# An antibody Fv against a mite fatty acid-binding protein

The surface covered by this antibody ran from a helix with exposed hydrophobic side chains across to neighbouring loops and strands, where leucines sat among charged and polar residues. It belonged to a fatty acid-binding protein from Gamasina mites.

Here is the target sequence: MSQFIGSWKLTESEKFDDLLSEMGVGFVLRKFAQTATPTVNISQDGDKWKLETVTSLKTSVIEFKMGEEFVEKRLDGNDVRSIMTLEGDKMIQKQFPNEAKKLKEVLITRWVDGSTLHVLAECNKVSSTRKYAKQ

And here is the starting Fv: VH: EVQLQQSGAELVRAGSSVKMSCKASGYDFTKSEMNWVKQRPGQGLEWIGYIFPYFDLIKYNEKFKGKTTLTVDKSSSTAYMQLRSLTSEDSAVYFCARDQPNRKYYGFAYWGQGTTLTVSS VL: DIQMTQTTSSLSASLGDRVTISCRASQDISKELNWYQQKPDGTVKLLIYYANKLNSGVPSRFSGSGSGTDYSLTISNLEQEDIATYFCQQFHGLDYTFGGGTKLEIK

Folding the sequences together gives this model.
Amino acid sequence: MSQFIGSWKLTESEKFDDLLSEMGVGFVLRKFAQTATPTVNISQDGDKWKLETVTSLKTSVIEFKMGEEFVEKRLDGNDVRSIMTLEGDKMIQKQFPNEAKKLKEVLITRWVDGSTLHVLAECNKVSSTRKYAKQ
Amino acid sequence: EVQLQQSGAELVRAGSSVKMSCKASGYDFTKSEMNWVKQRPGQGLEWIGYIFPYFDLIKYNEKFKGKTTLTVDKSSSTAYMQLRSLTSEDSAVYFCARDQPNRKYYGFAYWGQGTTLTVSS
Amino acid sequence: DIQMTQTTSSLSASLGDRVTISCRASQDISKELNWYQQKPDGTVKLLIYYANKLNSGVPSRFSGSGSGTDYSLTISNLEQEDIATYFCQQFHGLDYTFGGGTKLEIK
Repeated sequence: MSQFIGSWKLTESEKFDDLLSEMGVGFVLRKFAQTATPTVNISQDGDKWKLETVTSLKTSVIEFKMGEEFVEKRLDGNDVRSIMTLEGDKMIQKQFPNEAKKLKEVLITRWVDGSTLHVLAECNKVSSTRKYAKQ
Repeated sequence: EVQLQQSGAELVRAGSSVKMSCKASGYDFTKSEMNWVKQRPGQGLEWIGYIFPYFDLIKYNEKFKGKTTLTVDKSSSTAYMQLRSLTSEDSAVYFCARDQPNRKYYGFAYWGQGTTLTVSS
Repeated sequence: DIQMTQTTSSLSASLGDRVTISCRASQDISKELNWYQQKPDGTVKLLIYYANKLNSGVPSRFSGSGSGTDYSLTISNLEQEDIATYFCQQFHGLDYTFGGGTKLEIK
């Protein structure tokens, strides 16, 4: 059973507004994001993974297999091509850039330390760290 | 070219309701919030609230909660504002307005022409 | 719940003058402030956003300044077309409140 599997509630967030701004997310959505405390539910059925993000605004669900490209619908309404990989004890998510849609590359690194899920997100030279407590 | 075309002037009786429209063109209607602004004769501007069509996300100025309802019809790119229980204090020009294209910042760069509402007793 | 105050409701000046219009917030708004012009015909235009950034198509004689709670709009060479009412607006809070406006008249 992977250490990532479970229900995780946001407890800490650093520079998330700066990251979202760098990603091109508009002002109103960034204001909403500043007060949100999402729950992230991670599950696995065979080689198929599910990452569900529950907010008061919307529930986002992504389903994927490690190493296989998929289309992810971001909370800002953009469809982005993504890939998820496991590298050691880390789950690495890459959102591919798309110049025509002005979408920048985003790299998201997740790891578990005890009962804490750490999420490092990077876009260009801006980074954000968020922490989630296991429920 | 971004354009916001508002519905025509309204004359309505006190105690009734009215619904006015703002038809948008020249941009992706679902990806930007639509704001509403009130101006009574000879007075300043008051922000009423916004609706973000992609989410049906609505924020009201506290003064206008219970007075107003904001909705959208995504298929026609049209935003609506309904005012209920009308009184003479609701007589005003009502504008729709949209945020600037630079997503890093905020400011109403696009305005409709205004809809004049007159409430008669 | 942030209140915006423009204490000067009306201002008279001569063509060519340098005019400054003030706006004060009830709390620090971190430059999250816009300036709008409303012409006598009712037309509203965004002039300045984020306290000091000039909107596209706005003449360079307009400028904005300030930080914290105190902000101002300056017109450096007043022209006839600048007859209007000027409003500040904050977008720091959840309610995007306007100041009461300053009506500018030419002597």

I'll call the antibody's heavy and light chains HC and LC, numbering each sequentially. Every structure and binding outcome was predicted by computer from a modelled interface, and none was measured. A script chose the substitutions, always applying them to the best design so far.

## CDR-H2 and its neighbours

The first variant was HC F55R/R103N/Y105T with LC Y96N. HC F55, in CDR-H2, had rested against target L29, K58 and L75. HC R103, in CDR-H3, had lain against target G26 and hydrogen-bonded with G24 and R30, while both tyrosines only grazed the helix.

Computed binding went down sharply, and the Fv could not be placed reliably. An arginine near target K58 may have been repelled, but I can't separate that from the other substitutions.

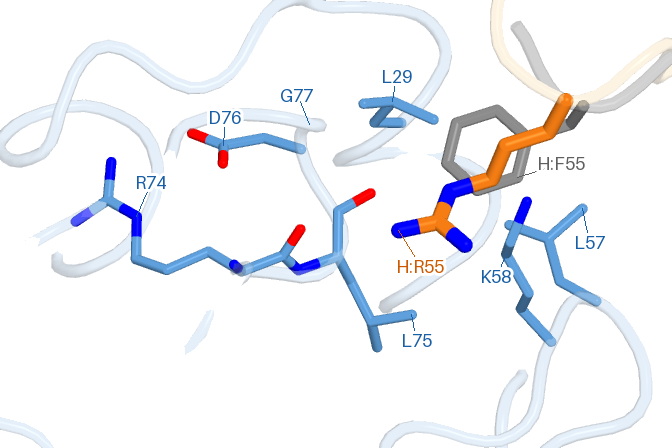
HC F55R is laid onto the earlier pose beside target L29, K58 and L75, with the old side chain gray, the new one orange and target residues blue. The close-ups each come from a single predicted structure, whose polar contacts are dashed; the discussion ignores those that don't recur across predictions.

Next came HC F52M, at a CDR-H2 ring that touched target L29. Computed binding held about level, and the phenylalanine stayed. Methionine reached both target V28 and L29, while nearby contacts were traded, so a flexible hydrophobic chain could apparently stand in for the ring.

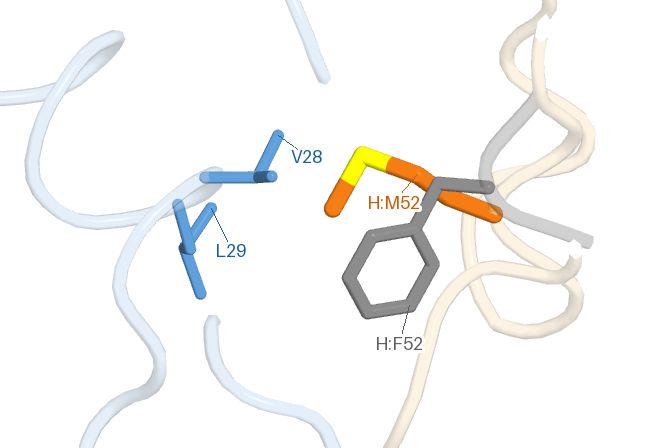
HC F52M is shown with target V28 and L29.

HC F55V put a small, branched side chain where the ring had met target L29, K58 and L75. There was little change in computed binding, and the variant was set aside. Valine kept only the K58 contact, suggesting that the ring's extra reach brought little net benefit.

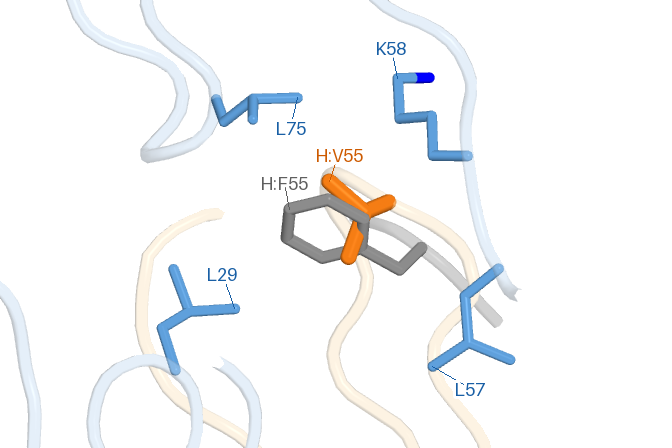
HC F55V appears beside target L29, L57, K58 and L75.

## Around CDR-H1 and the target's loops

Now consider HC D28N/K31G/S32F/E33D, all in CDR-H1. HC K31 had touched target G77 and HC E33 target V28, while the other two had no lasting contact.

Computed binding went up, making this the best design so far. HC N28 hydrogen-bonded to target N78, HC G31 brushed target D76, HC D33 stayed against target V28, and HC F32 found no steady partner. Elsewhere, HC R103 settled against target G24, and LC E32 lost its salt bridge to target K31. The neutral amide at HC 28 plausibly suited a polar edge near an aspartate, though it was never tested alone.

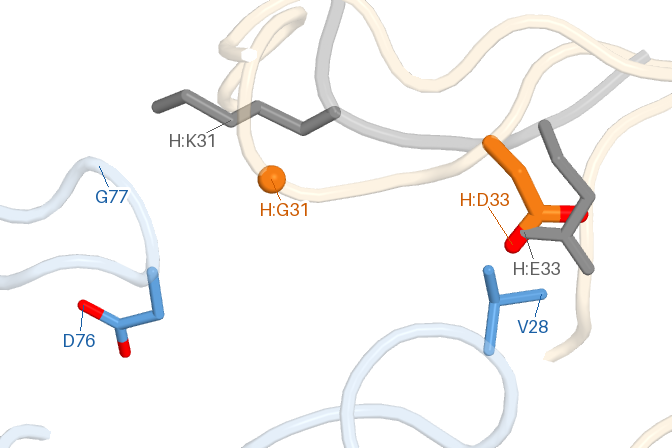
HC K31G/E33D is shown with target V28, D76 and G77.

On that background, HC F55L replaced a ring that now lay against target L29, L57, K58 and L75. Computed binding rose, and the leucine was carried forward. It retained target K58 and L75, while nearby HC L57 gained contact with target F32. Since valine had made no difference, albeit in an earlier background, leucine may have offered a useful compromise: enough reach for target L75, with less bulk than a ring.

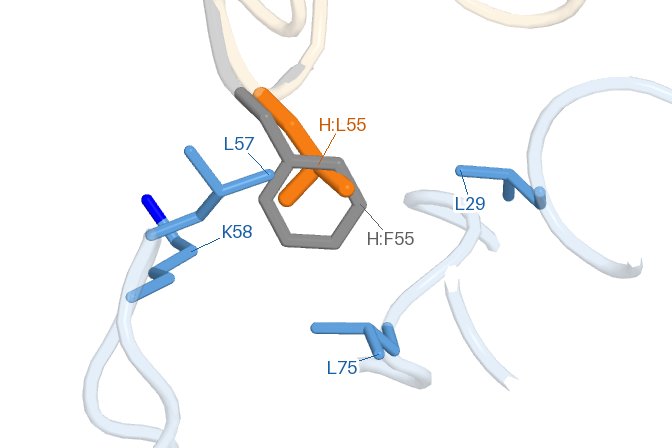
Target L29, L57, K58 and L75 are drawn around HC F55L.

The next variant combined HC Y50R/L55F/Y106P with LC F91T. HC L55 had touched target K58 and L75. The three aromatics had covered the helix, with HC Y50 on target V28, LC F91 on target F27, and HC Y106 on both.

The result was a steep fall in computed binding, with no dependable pose. Undoing the leucine probably cost something, and I suspect that stripping the rings from a hydrophobic patch cost more.

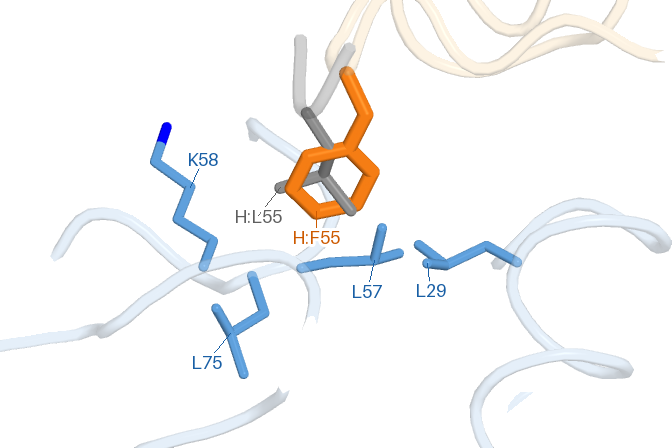
HC L55F is shown near target L29, L57, K58 and L75.

HC T30L changed a CDR-H1 residue that had no steady contact with the target. Up went computed binding, and this became the best design so far. The leucine only skimmed target K73, D76 and G77, but HC N28 gained a hydrogen bond to the backbone of target G77. The benefit may therefore have been indirect, through a better-seated loop.

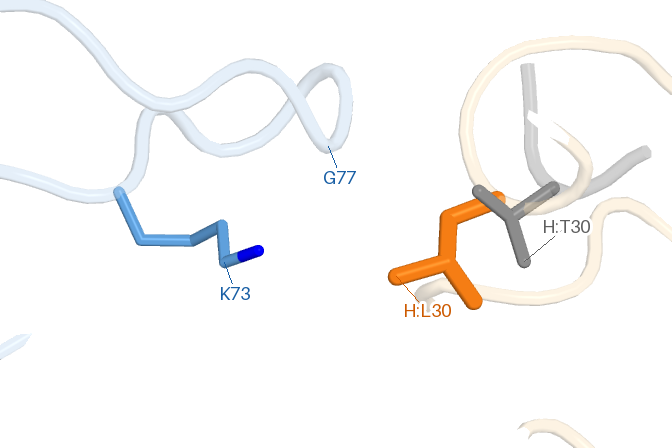
HC T30L appears with target K73 and G77.

## CDR-H3 along the helices

HC Y106I exchanged the ring lying over target F27 and V28 for a branched aliphatic chain. Computed binding dropped a long way. Isoleucine kept target F27 but lost V28, and a new backbone hydrogen bond between HC R103 and target F27 did not compensate. Hydrophobicity alone seemed insufficient where a broad ring had spanned both residues.

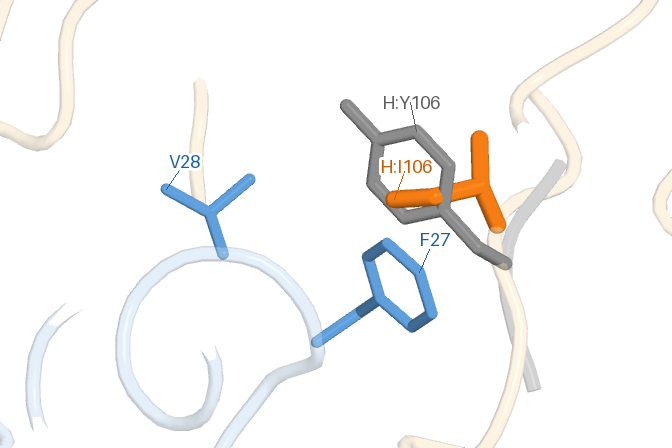
HC Y106I is shown with target F27 and V28.

HC K104T altered a residue that hydrogen-bonded to target R30 through its own backbone. This sent computed binding far down. Yet the backbone bond survived, and threonine added a hydrogen bond to target S21, so the contacts did not explain the loss.

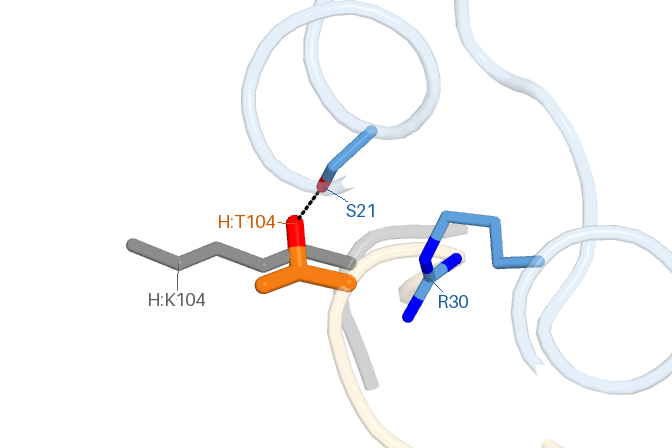
Target S21 and R30 are drawn beside HC K104T.

HC K104Y put a ring in place of that same lysine, the backbone partner of target R30. Computed binding fell heavily, and no trustworthy pose emerged. With both a small and a large neutral replacement disfavored, I would infer that lysine's charge or flexibility mattered.

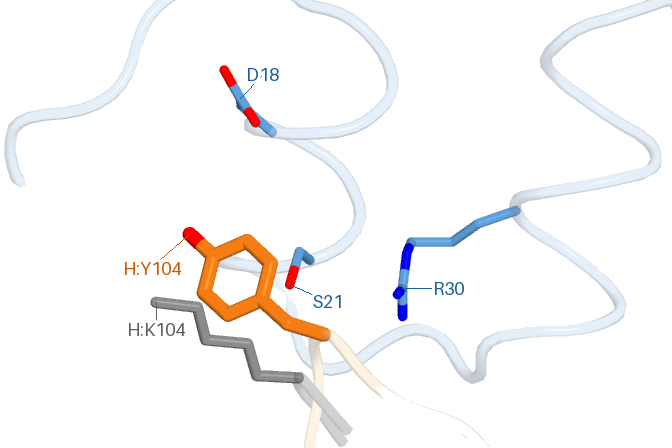
HC K104Y appears with target D18, S21 and R30.

## The heavy-chain face between helix and loops

HC D33K/Y50F/Y54Q/L57I spanned CDR-H1 and CDR-H2. HC D33 and Y50 had touched target V28, HC Y54 had lain across target K58, K73, L75 and G77, and HC L57 had met the target's F32 and L57.

A large drop in computed binding followed, leaving the Fv's position uncertain. The charge reversal and the loss of the broad HC Y54 ring were both plausible causes, but neither was isolated.

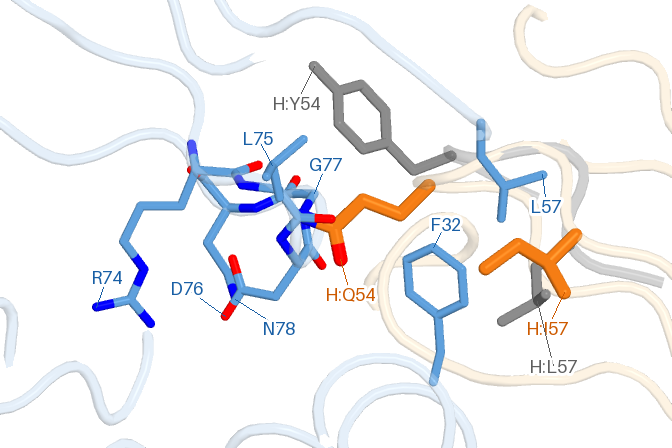
HC Y54Q/L57I is laid onto the earlier pose near target F32, L57 and R74 through N78.

Then came HC F52L/I58V/Q100A with LC Y96F. HC F52 had contacted target L29 and D76, LC Y96 had grazed target F27 and V28, and the other two had no stable contact.

Computed binding went down markedly, and the pose shifted. HC L52 met target V28, L29 and F32, and LC F96 pressed against target F27 and V28. CDR-H1 found new partners, but HC N28 lost its bond to target G77, HC L55 left target K58, and HC L57 left target L57. Closer packing on the helix may have come at the expense of the fit along the loops.

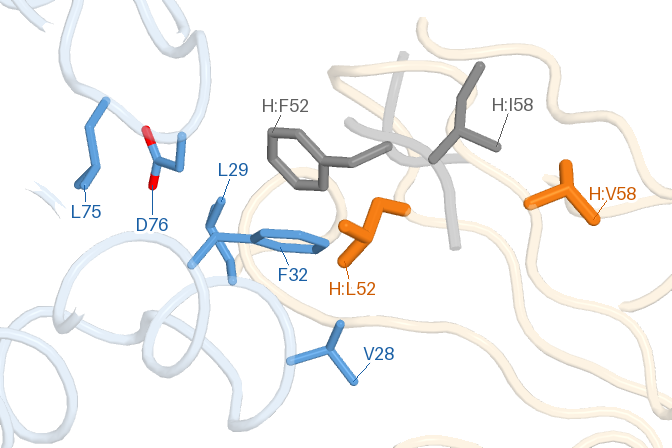
HC F52L/I58V is shown with target V28, L29, F32, L75 and D76.

HC L57V shortened the side chain touching the target's F32 and L57. Computed binding plunged, although valine kept both partners. HC N28 lost its bond to target G77, while framework HC K74 moved away from the like-charged target K58, which should if anything have helped. Perhaps the shorter chain could keep its contacts only by unsettling the rest of the interface.

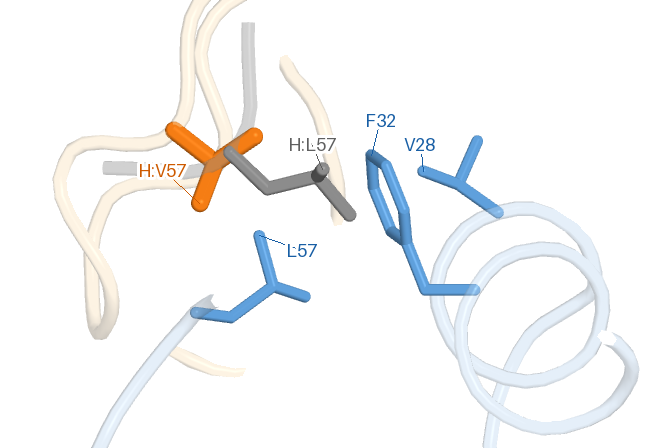
Target V28, F32 and L57 are drawn around HC L57V.

HC D33E restored the starting glutamate where aspartate lay against target V28. Computed binding went down, though that contact remained. This single reversal supported a role for the aspartate in the earlier CDR-H1 gain, possibly because a shorter acid fitted the space better.

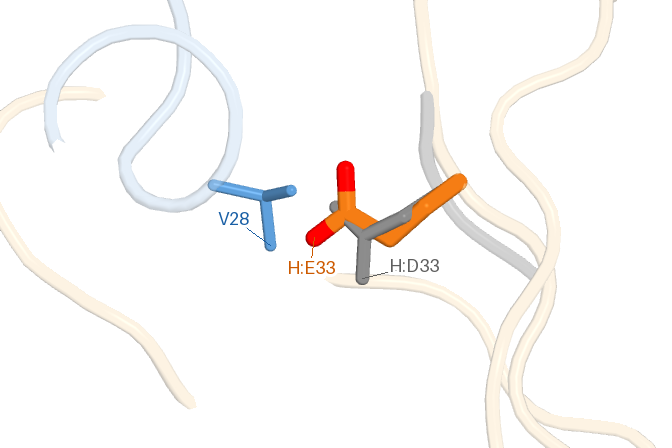
HC D33E is shown beside target V28.

HC D33N kept the size of the residue against target V28 but removed its charge. Computed binding fell far, and the complex had no reliable arrangement. Together with the glutamate result, this suggested that both charge and length mattered, although contact with a valine could not explain a need for charge.

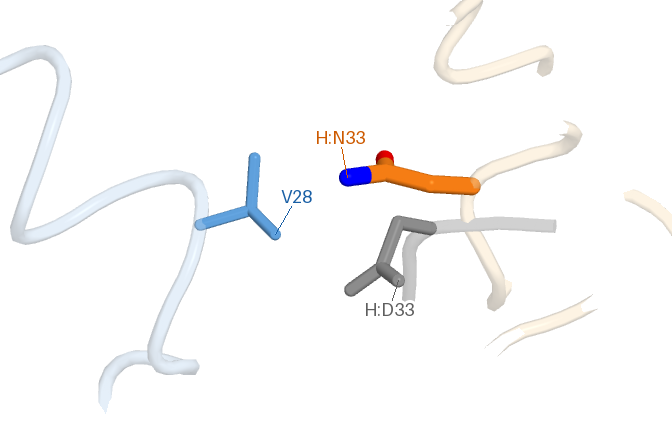
HC D33N is shown beside target V28.

## The interface as a whole

The best design overall carried HC D28N/T30L/K31G/S32F/E33D/F55L with an unchanged LC, and its computed binding was far above that of the starting Fv.

Its sequence was: VH: EVQLQQSGAELVRAGSSVKMSCKASGYNFLGFDMNWVKQRPGQGLEWIGYIFPYLDLIKYNEKFKGKTTLTVDKSSSTAYMQLRSLTSEDSAVYFCARDQPNRKYYGFAYWGQGTTLTVSS VL: DIQMTQTTSSLSASLGDRVTISCRASQDISKELNWYQQKPDGTVKLLIYYANKLNSGVPSRFSGSGSGTDYSLTISNLEQEDIATYFCQQFHGLDYTFGGGTKLEIK

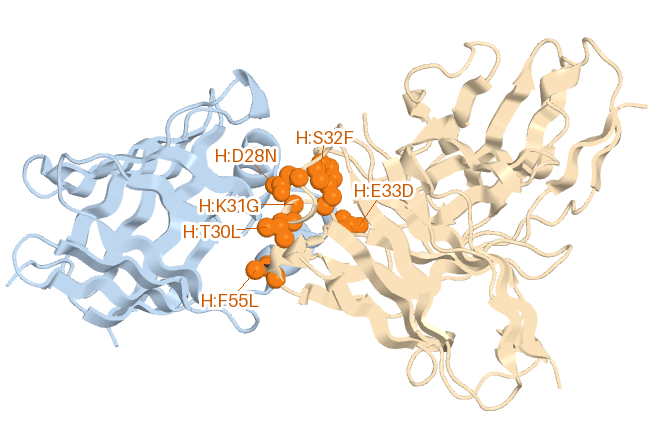
The whole final complex shows the target in pale blue and the binder in pale orange, with side chains that differ from the start as orange spheres.

So what did this target want from a binder? Over its F27 and V28, the predictions favored aromatic cover from HC Y106, HC Y50 and LC F91, though only HC Y106 was tested alone. They also favored a short acid at HC 33 and lysine at HC 104, with the backbone of HC R103 and K104 bonding to target R30.

Toward the loops, they favored leucine at HC 55 and 57, and accepted phenylalanine or methionine at HC 52 against target L29. HC Y54 provided a broad ring across the loops. At the polar edge, the preferred design paired leucine at HC 30 with an amide at HC 28 that bonded to target G77 and N78.

The predictions argued against removing the rings over the helix, shortening HC L57, replacing HC K104, or lengthening or neutralizing HC D33. They also cautioned against trusting a new contact by itself, since several variants gained one while computed binding went down.